# Designing a minibinder against the molybdopterin synthase sulfur carrier subunit

The target is the molybdopterin synthase sulfur carrier subunit from Pseudomonadota.

Target sequence: MLQVDLSFDLQHFSHGLESLQIEAATVRELLEKLDIRFPGLSAKIQKDMAVTINGVIYEDALLEPIEDGSEIYFIPKISGG

Starting binder: NKYKPPGSKKERIKFLKNLSKAKNPEEIKEVFEEYLSQITDEEDKKEVIELYEKIKPAFEKSANQ

Here is the predicted structure of the unmutated complex.
Amino acid sequence: MLQVDLSFDLQHFSHGLESLQIEAATVRELLEKLDIRFPGLSAKIQKDMAVTINGVIYEDALLEPIEDGSEIYFIPKISGG
Amino acid sequence: NKYKPPGSKKERIKFLKNLSKAKNPEEIKEVFEEYLSQITDEEDKKEVIELYEKIKPAFEKSANQ
């Protein structure tokens, strides 16, 4: 079980919801479940956001595994990468 | 394609959590100032400052969307 905190930019897709609980074993599964709940959220994240997992920033995270209780955050993609 | 910022795991997680919640350039600056205050190694501080310069335009672009 993961607590997923949505950045301010993403809260337009969640209609103001700041966080939710999701079970996912990979970033791809996480984004699929987010998109089921909030259509368009996965595309926004893949286009504009980097995913951070437990203090590490990933530019292309889709296949990354996620352990239960992981700290997951979204930040804008970083130029120069 | 991954990047691990300087500091302990706890320091990095706190930094990234706060960065993800920043809504404007002033809050971004405050998050970086707090993060920098935890860093003692000068090369690590330089790396953090370089990260700030890369992230600052990305947040400005996102805020204009």
């Amino acid at each position: 079980m993961l607590q997923v905190d949505l950045s301010f930019d993403l809260q337009h897709f969640s209609h103001g919801l700041e966080s939710l609980q999701i079970e996912a074993a990979t970033v791809r599964e996480l984004l699929e479940k987010l998109d089921i709940r909030f259509p368009g959220l996965s595309a926004k994240i893949q286009k504009d956001m980097a995913v951070t997992i437990n203090g590490v920033i990933y530019e292309d995270a889709l296949l990354e595994p996620i352990e239960d209780g992981s700290e997951i955050y979204f930040i804008p993609k970083i130029s120069g990468g | 394609n991954k990047y691990k910022p300087p500091g302990s795991k706890k320091e990095r997680i706190k930094f990234l959590k706060n960065l993800s919640k920043a809504k404007n350039p002033e809050e971004i600056k405050e998050v970086f100032e707090e993060y920098l205050s935890q860093i003692t190694d000068e090369e690590d501080k330089k790396e953090v400052i370089e990260l700030y310069e890369k992230i600052k335009p990305a947040f400005e672009k996102s805020a204009n969307q």

All structures and outcomes here are a model's predictions, and no binding has been measured.

## The N-terminal loop and the contact helices

What happens when the binder takes Y3F in its N-terminal loop and K17L in helix 1?

Result: The model finds binding less likely, so the starting binder remains the working design. F3 keeps the backbone hydrogen bond and packing with target I57, and L17 rests on target Y73 as lysine does. Binder P5, I13 and S62 lose packing on target I57, E71 and P76, respectively. The missing hydroxyl or the missing charge could be responsible.

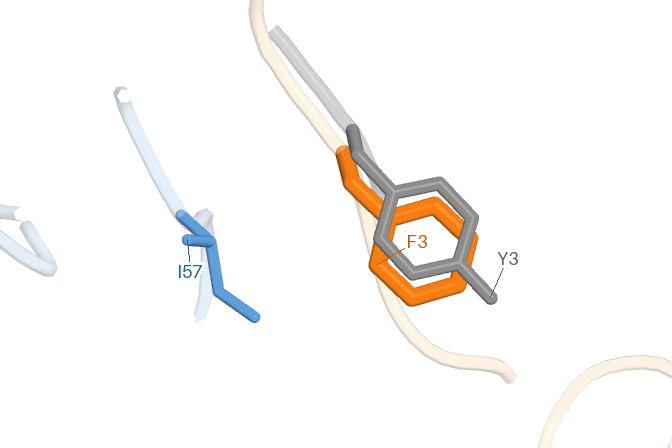
Y3F beside target I57, with the old side chain gray, the new one orange and the target blue. Only one of the repeated predictions is pictured each time, with dashes for its possible hydrogen bonds; some don't hold up in repeat predictions, and the text doesn't count them.

How do the conservative helix 1 replacements K17R and L19V fare?

Result: Predicted binding is about as likely as before, and neither is kept. Position 17 still meets target Y73, and 19 still meets target I75. Binder helix 3 gains packing on target P76 and I78 while its S62 loses its contacts, changes that may offset each other.

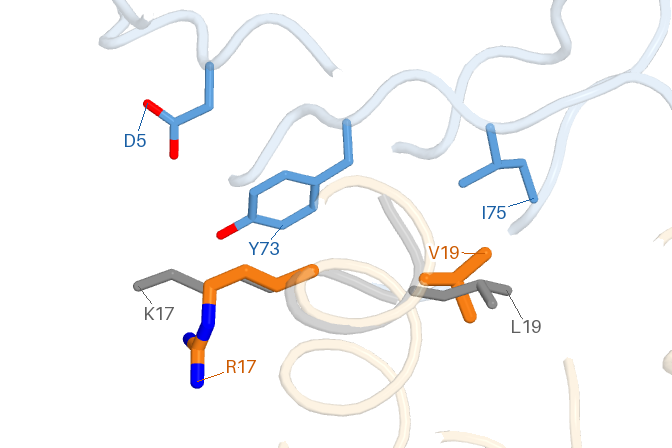
K17R and L19V with target D5, Y73 and I75.

What about K17D, together with F59N in helix 3?

Result: This variant is less likely to bind, by the model. D17 still touches target Y73 but brings a negative charge close to target D5, and N59 gives up the phenylalanine's contact with target P76. Repulsion and lost hydrophobic packing are both plausible costs.

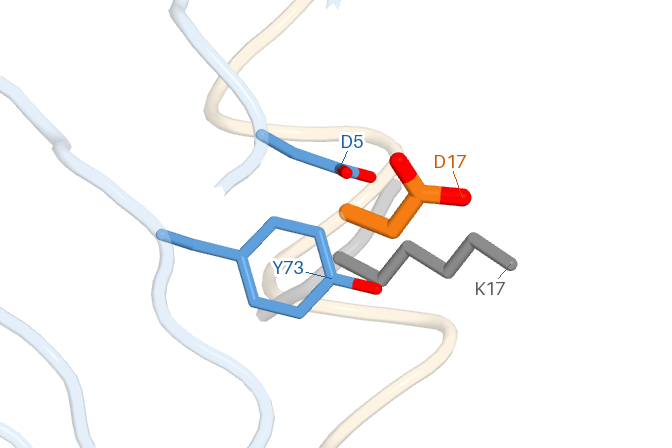
K17D near target D5 and Y73.

What follows from N1S and A63L, at opposite ends of the binder?

Result: The modelled chance of binding rises, and both enter the working design. S1 makes the same backbone hydrogen bond to target E59 as asparagine. In helix 3, L63 grazes target F8, where alanine has no lasting contact. Such small differences do not clearly explain the gain.

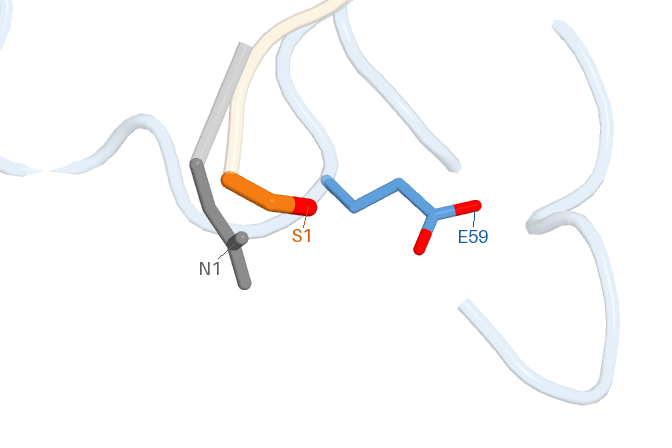
N1S next to target E59.

How does the binder respond to R12I in helix 1 and A22T in the following loop?

Result: It becomes far less likely to bind, and the model cannot place it reliably. In the working design, R12 lies against target G55 and hydrogen-bonds to its backbone, while A22 has no steady partner. An isoleucine side chain cannot make that bond, so R12I is the likelier cause, though it is not tested alone.

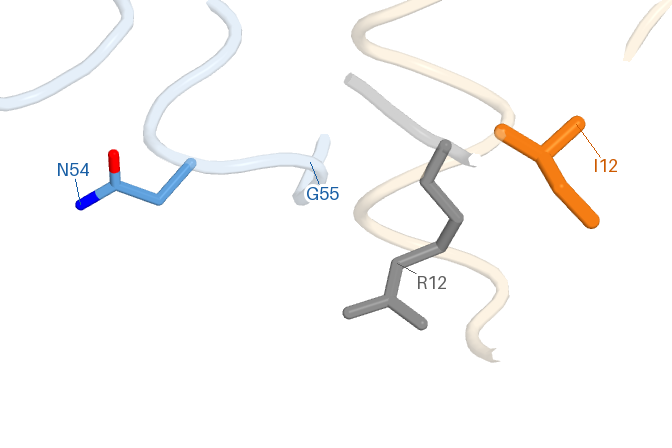
R12I overlaid on the earlier design's pose, near target N54 and G55.

What if the N-terminal loop takes S1N and Y3F together?

Result: Binding is predicted to be less likely. The backbone bonds to target E59 and I57 persist, as expected for bonds that use no side-chain atoms. Binder I13 loses touch with target E71, but the contacts otherwise offer little explanation.

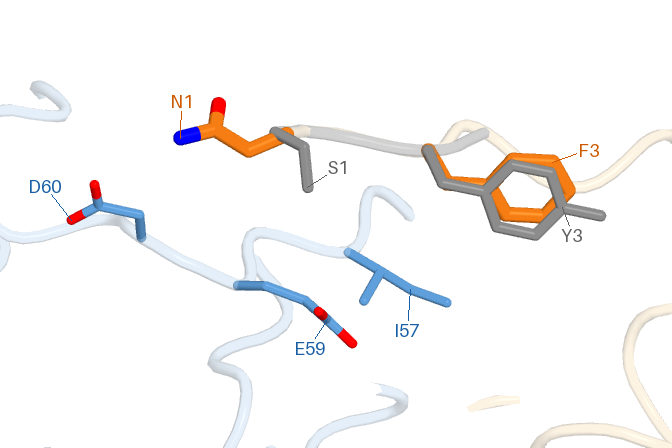
S1N and Y3F with target I57, E59 and D60.

## Helix 1 and the target's strands

What does L16F in helix 1 do when paired with S1K?

Result: The pair lowers the computed likelihood of binding. F16 keeps leucine's contacts with target T52, G55 and I57 and also reaches I75, while K1 retains the backbone bond to target E59. Binder P5, however, comes away from target I57, so the larger ring may disturb the neighboring loop.

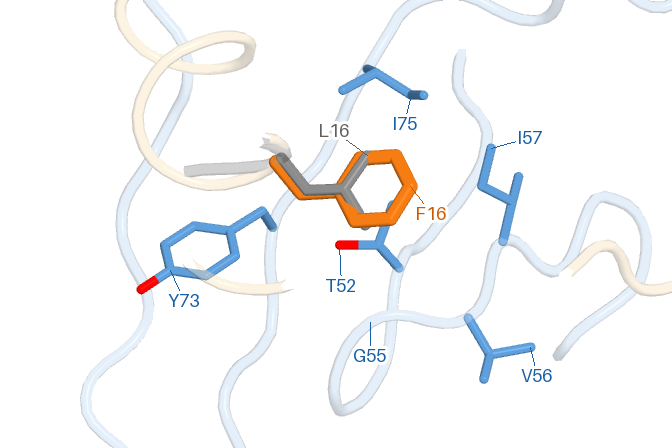
L16F among target T52, G55, I57 and I75.

How about K21Y in helix 1, with F59L?

Result: By the model, binding is less likely. K21 only brushes target D5, whereas Y21 lies against it and forms a hydrogen bond. L59 stays on target P76. Elsewhere, binder I13 and S20 part from target E71 and Y73, losses that may outweigh the new bond.

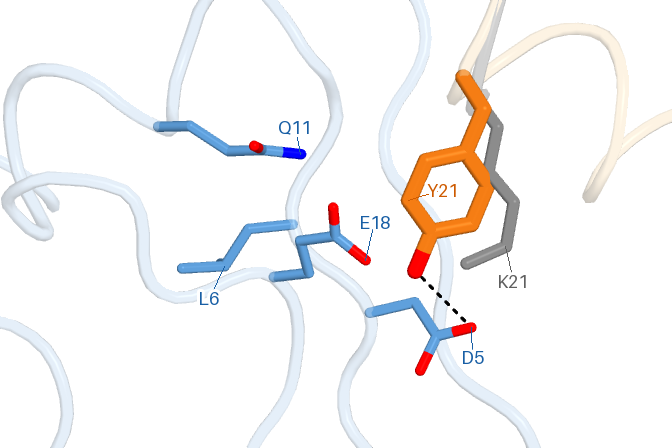
K21Y with target D5, L6, Q11 and E18.

What comes of combining S1K with L51M in helix 3?

Result: The predicted chance of binding falls. M51 turns a glancing contact with target I78 into fuller packing, and K1 keeps the backbone bond to target E59. These contacts do not account for the decline, although both steps containing S1K fare poorly.

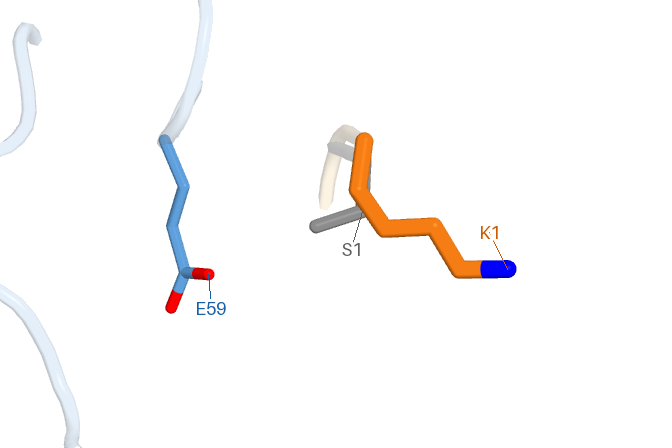
S1K beside target E59.

What is the effect of I13D in helix 1 and K23Y in the loop after it?

Result: The model rates this variant less likely to bind. Y23 takes over lysine's contact with target F8. D13 trades isoleucine's packing on target N54 and E71 for a hydrogen bond to the target G55 backbone. Its carboxylate sits near that of E71, and the repulsion may cost more than the bond returns.

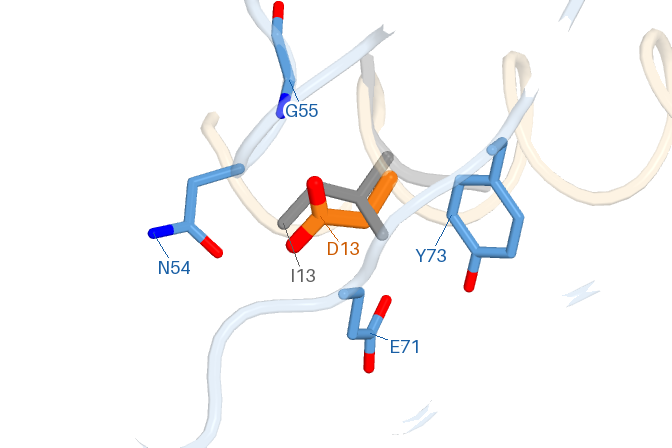
I13D with target N54, G55, E71 and Y73.

Where do K4S in the N-terminal loop and S20L in helix 1 lead?

Result: They make binding less likely in the model. S4 still touches target V56, and L20 adds target S7 to serine's contact with Y73. Yet binder L16, L19 and K23 lose their packing on target I57, I75 and F8, which suggests that leucine at 20 shifts how the helix sits.

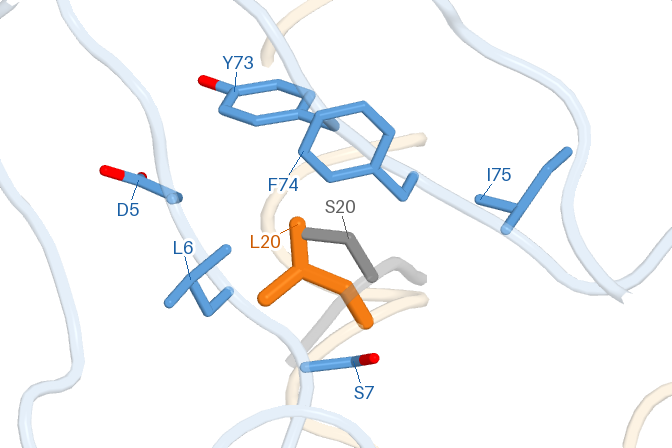
S20L among target D5, S7, Y73 and F74.

What happens with L16E and S20N, a turn apart on helix 1?

Result: The binder is more likely to bind, by the model, and both replacements join the working design. E16 keeps contact with target T52 and G55 but lets go of I57. Serine at 20 simply rests on target Y73, whereas N20 also touches target S7 and hydrogen-bonds to the backbones of target D5 and F74. An amide can both donate and accept hydrogen bonds, which may suit this exposed backbone, though the step does not separate the two replacements.

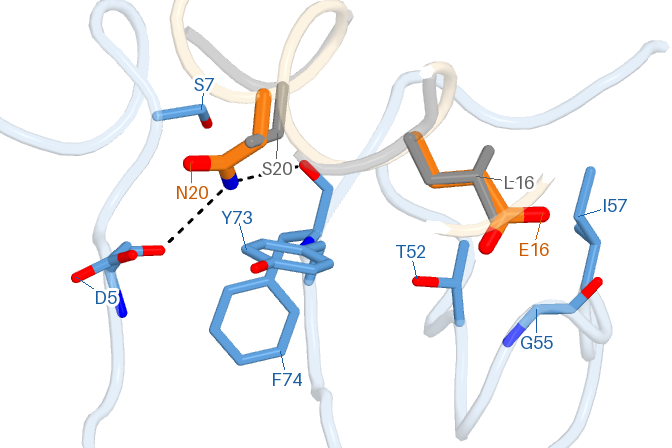
L16E and S20N with target D5, S7, T52, G55, Y73 and F74.

## Around the target's C-terminal loop

How do Y3L and a return to alanine, L63A, affect the design?

Result: Modelled binding becomes less likely. L3 holds on to target I57 but lacks tyrosine's reach to I78, and A63 gives up leucine's packing on target F8 and D9. Binder S62 also loses its hydrogen bond to target K44. Either smaller side chain could contribute.

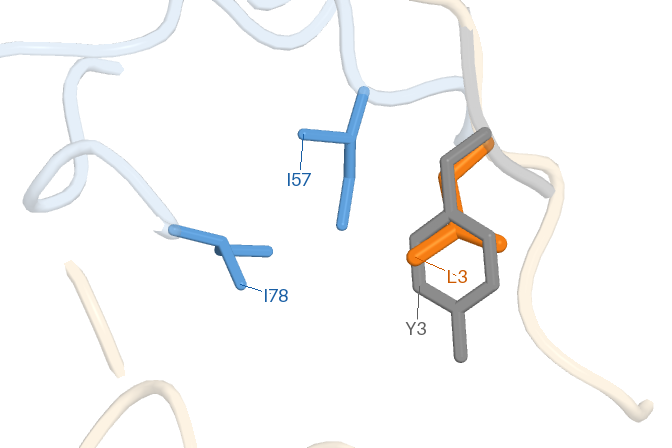
Y3L with target I57 and I78.

What if two lysines change, through K17Y in helix 1 and K54T in helix 3?

Result: Binding is far less likely, by the model, which finds no dependable arrangement for the complex. In the working design, K17 lies on target Y73 and K54 on target I78. Their long flexible chains may matter, as may their positive charge against an acidic target.

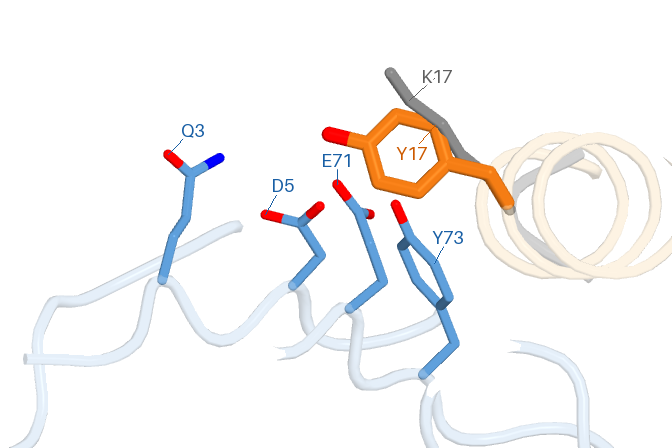
K17Y superimposed on the earlier design's pose, near target Q3, D5, E71 and Y73.

What does restoring leucine with E16L do, alongside A58V in helix 3?

Result: The model judges binding less likely. L16 regains target I57, and V58, like alanine, only skims target P76 and K77. Binder S62 loses its bond to target K44, and L63 leaves target F8. This is consistent with a preference for glutamate at 16, but valine could also be the cause.

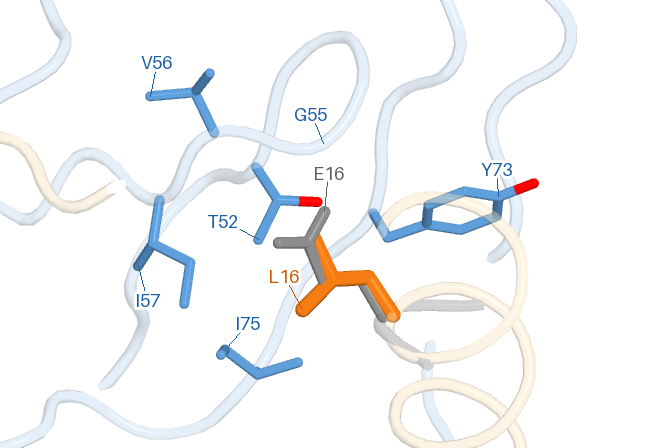
E16L among target T52, G55, I57 and Y73.

How does Y3L fare in the company of L19W in helix 1?

Result: The computed chance of binding drops sharply, with no trustworthy placement of the binder. In the working design, Y3 touches target I57 and I78, and L19 sits on target I75. Since the earlier Y3L variant still docks, the bulk of tryptophan is the stronger suspect.

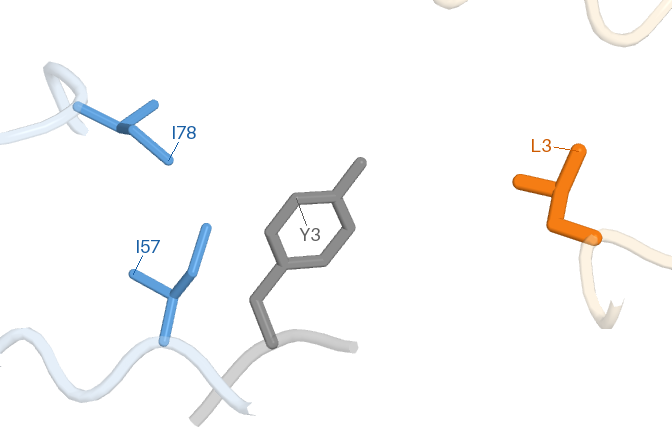
Y3L laid over the earlier design's pose, with target I57 and I78.

## Helix 3 and the patch around target P76

What happens when helix 3 takes A58N and I at 62, written S62I?

Result: Binding becomes more likely in the model, and the working design adopts both. N58 replaces alanine's faint contact with a hydrogen bond to the target K77 backbone. I62 gives up serine's bonds to target D9 and K44 and nestles against D9, D48 and P76, while binder Q65 now bonds to target K44 and D48. The pair seems to add packing while neighboring residues supply the polar contacts.

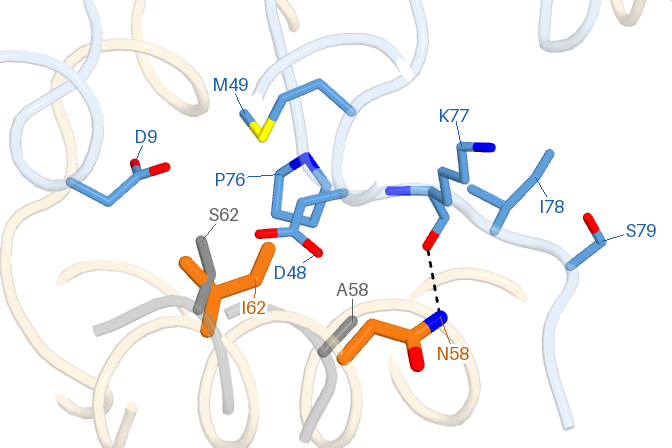
A58N and S62I with target D9, D48, P76 and K77.

What is the effect of trimming a hydroxyl with Y3F and a carbon with I62V?

Result: The trimmed binder is predicted to be less likely to bind. F3 keeps its backbone bond to target I57 but no longer packs against I57 or I78. V62 touches the same residues as isoleucine, while binder E16 and Q65 lose hydrogen bonds to target T52 and D48. Small trims may thus loosen contacts beyond their own positions.

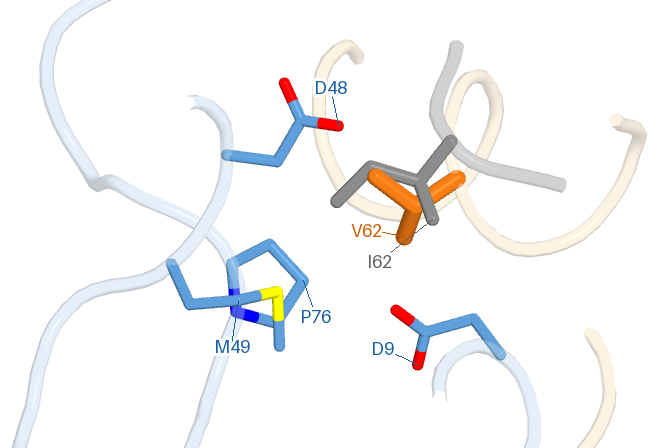
I62V with target D9, D48, M49 and P76.

How do F59V and I62N change the picture in helix 3?

Result: They leave the design far less likely to bind, by the model. V59 still meets target P76, but N62 makes only fleeting contact with the patch that isoleucine covers. In helix 1, N20 gains a backbone bond with target F8 but loses its bond to target D5 and its packing on Y73. Reduced packing in helix 3 may therefore unsettle both helices.

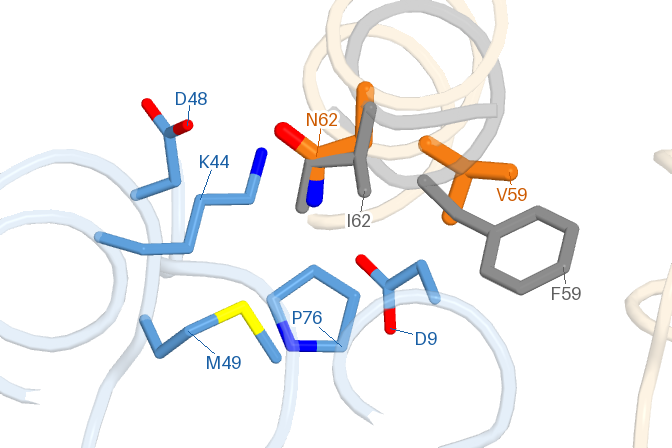
F59V and I62N near target D9, K44, D48, M49 and P76.

## The interface as a whole

The best design carries N1S, L16E, S20N, A58N, S62I and A63L, and by the model it is far more likely to bind than the starting binder.

Final binder: SKYKPPGSKKERIKFEKNLNKAKNPEEIKEVFEEYLSQITDEEDKKEVIELYEKIKPNFEKILNQ

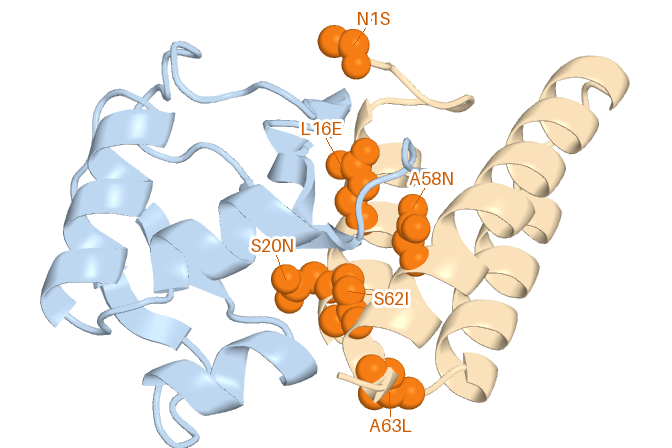
The final complex, with the target pale blue, the binder pale orange and side chains that differ from the start as orange spheres.

Because replacements come in pairs, preferences at single positions are inferences. In the binder's N-terminal loop, the predictions favor backbone pairing with target I57 and E59, with serine at 1 and a tyrosine at 3 that also reaches target I78.

Along helix 1, they favor polar side chains with hydrogen-bond partners: R12 for the target G55 backbone, E16 for target T52, and N20 for the backbones of target D5 and F74. Between these belong isoleucine at 13, a long positive residue at 17 on target Y73, and a modest aliphatic residue at 19 on target I75.

In helix 3, the favored arrangement sets L51, K54, I55, F59 and I62 against the surface around target P76 and I78. N58 bonds to the target K77 backbone, and Q65, just past the helix, bonds to target K44 and D48.

The predictions disfavor variants with aspartate at 13 or 17, near target E71 and D5, with bulkier hydrophobic residues at 16, 19 or 20, with smaller residues at 3, 59 or 62, or without R12. They also caution against trusting a new local contact when established contacts elsewhere give way.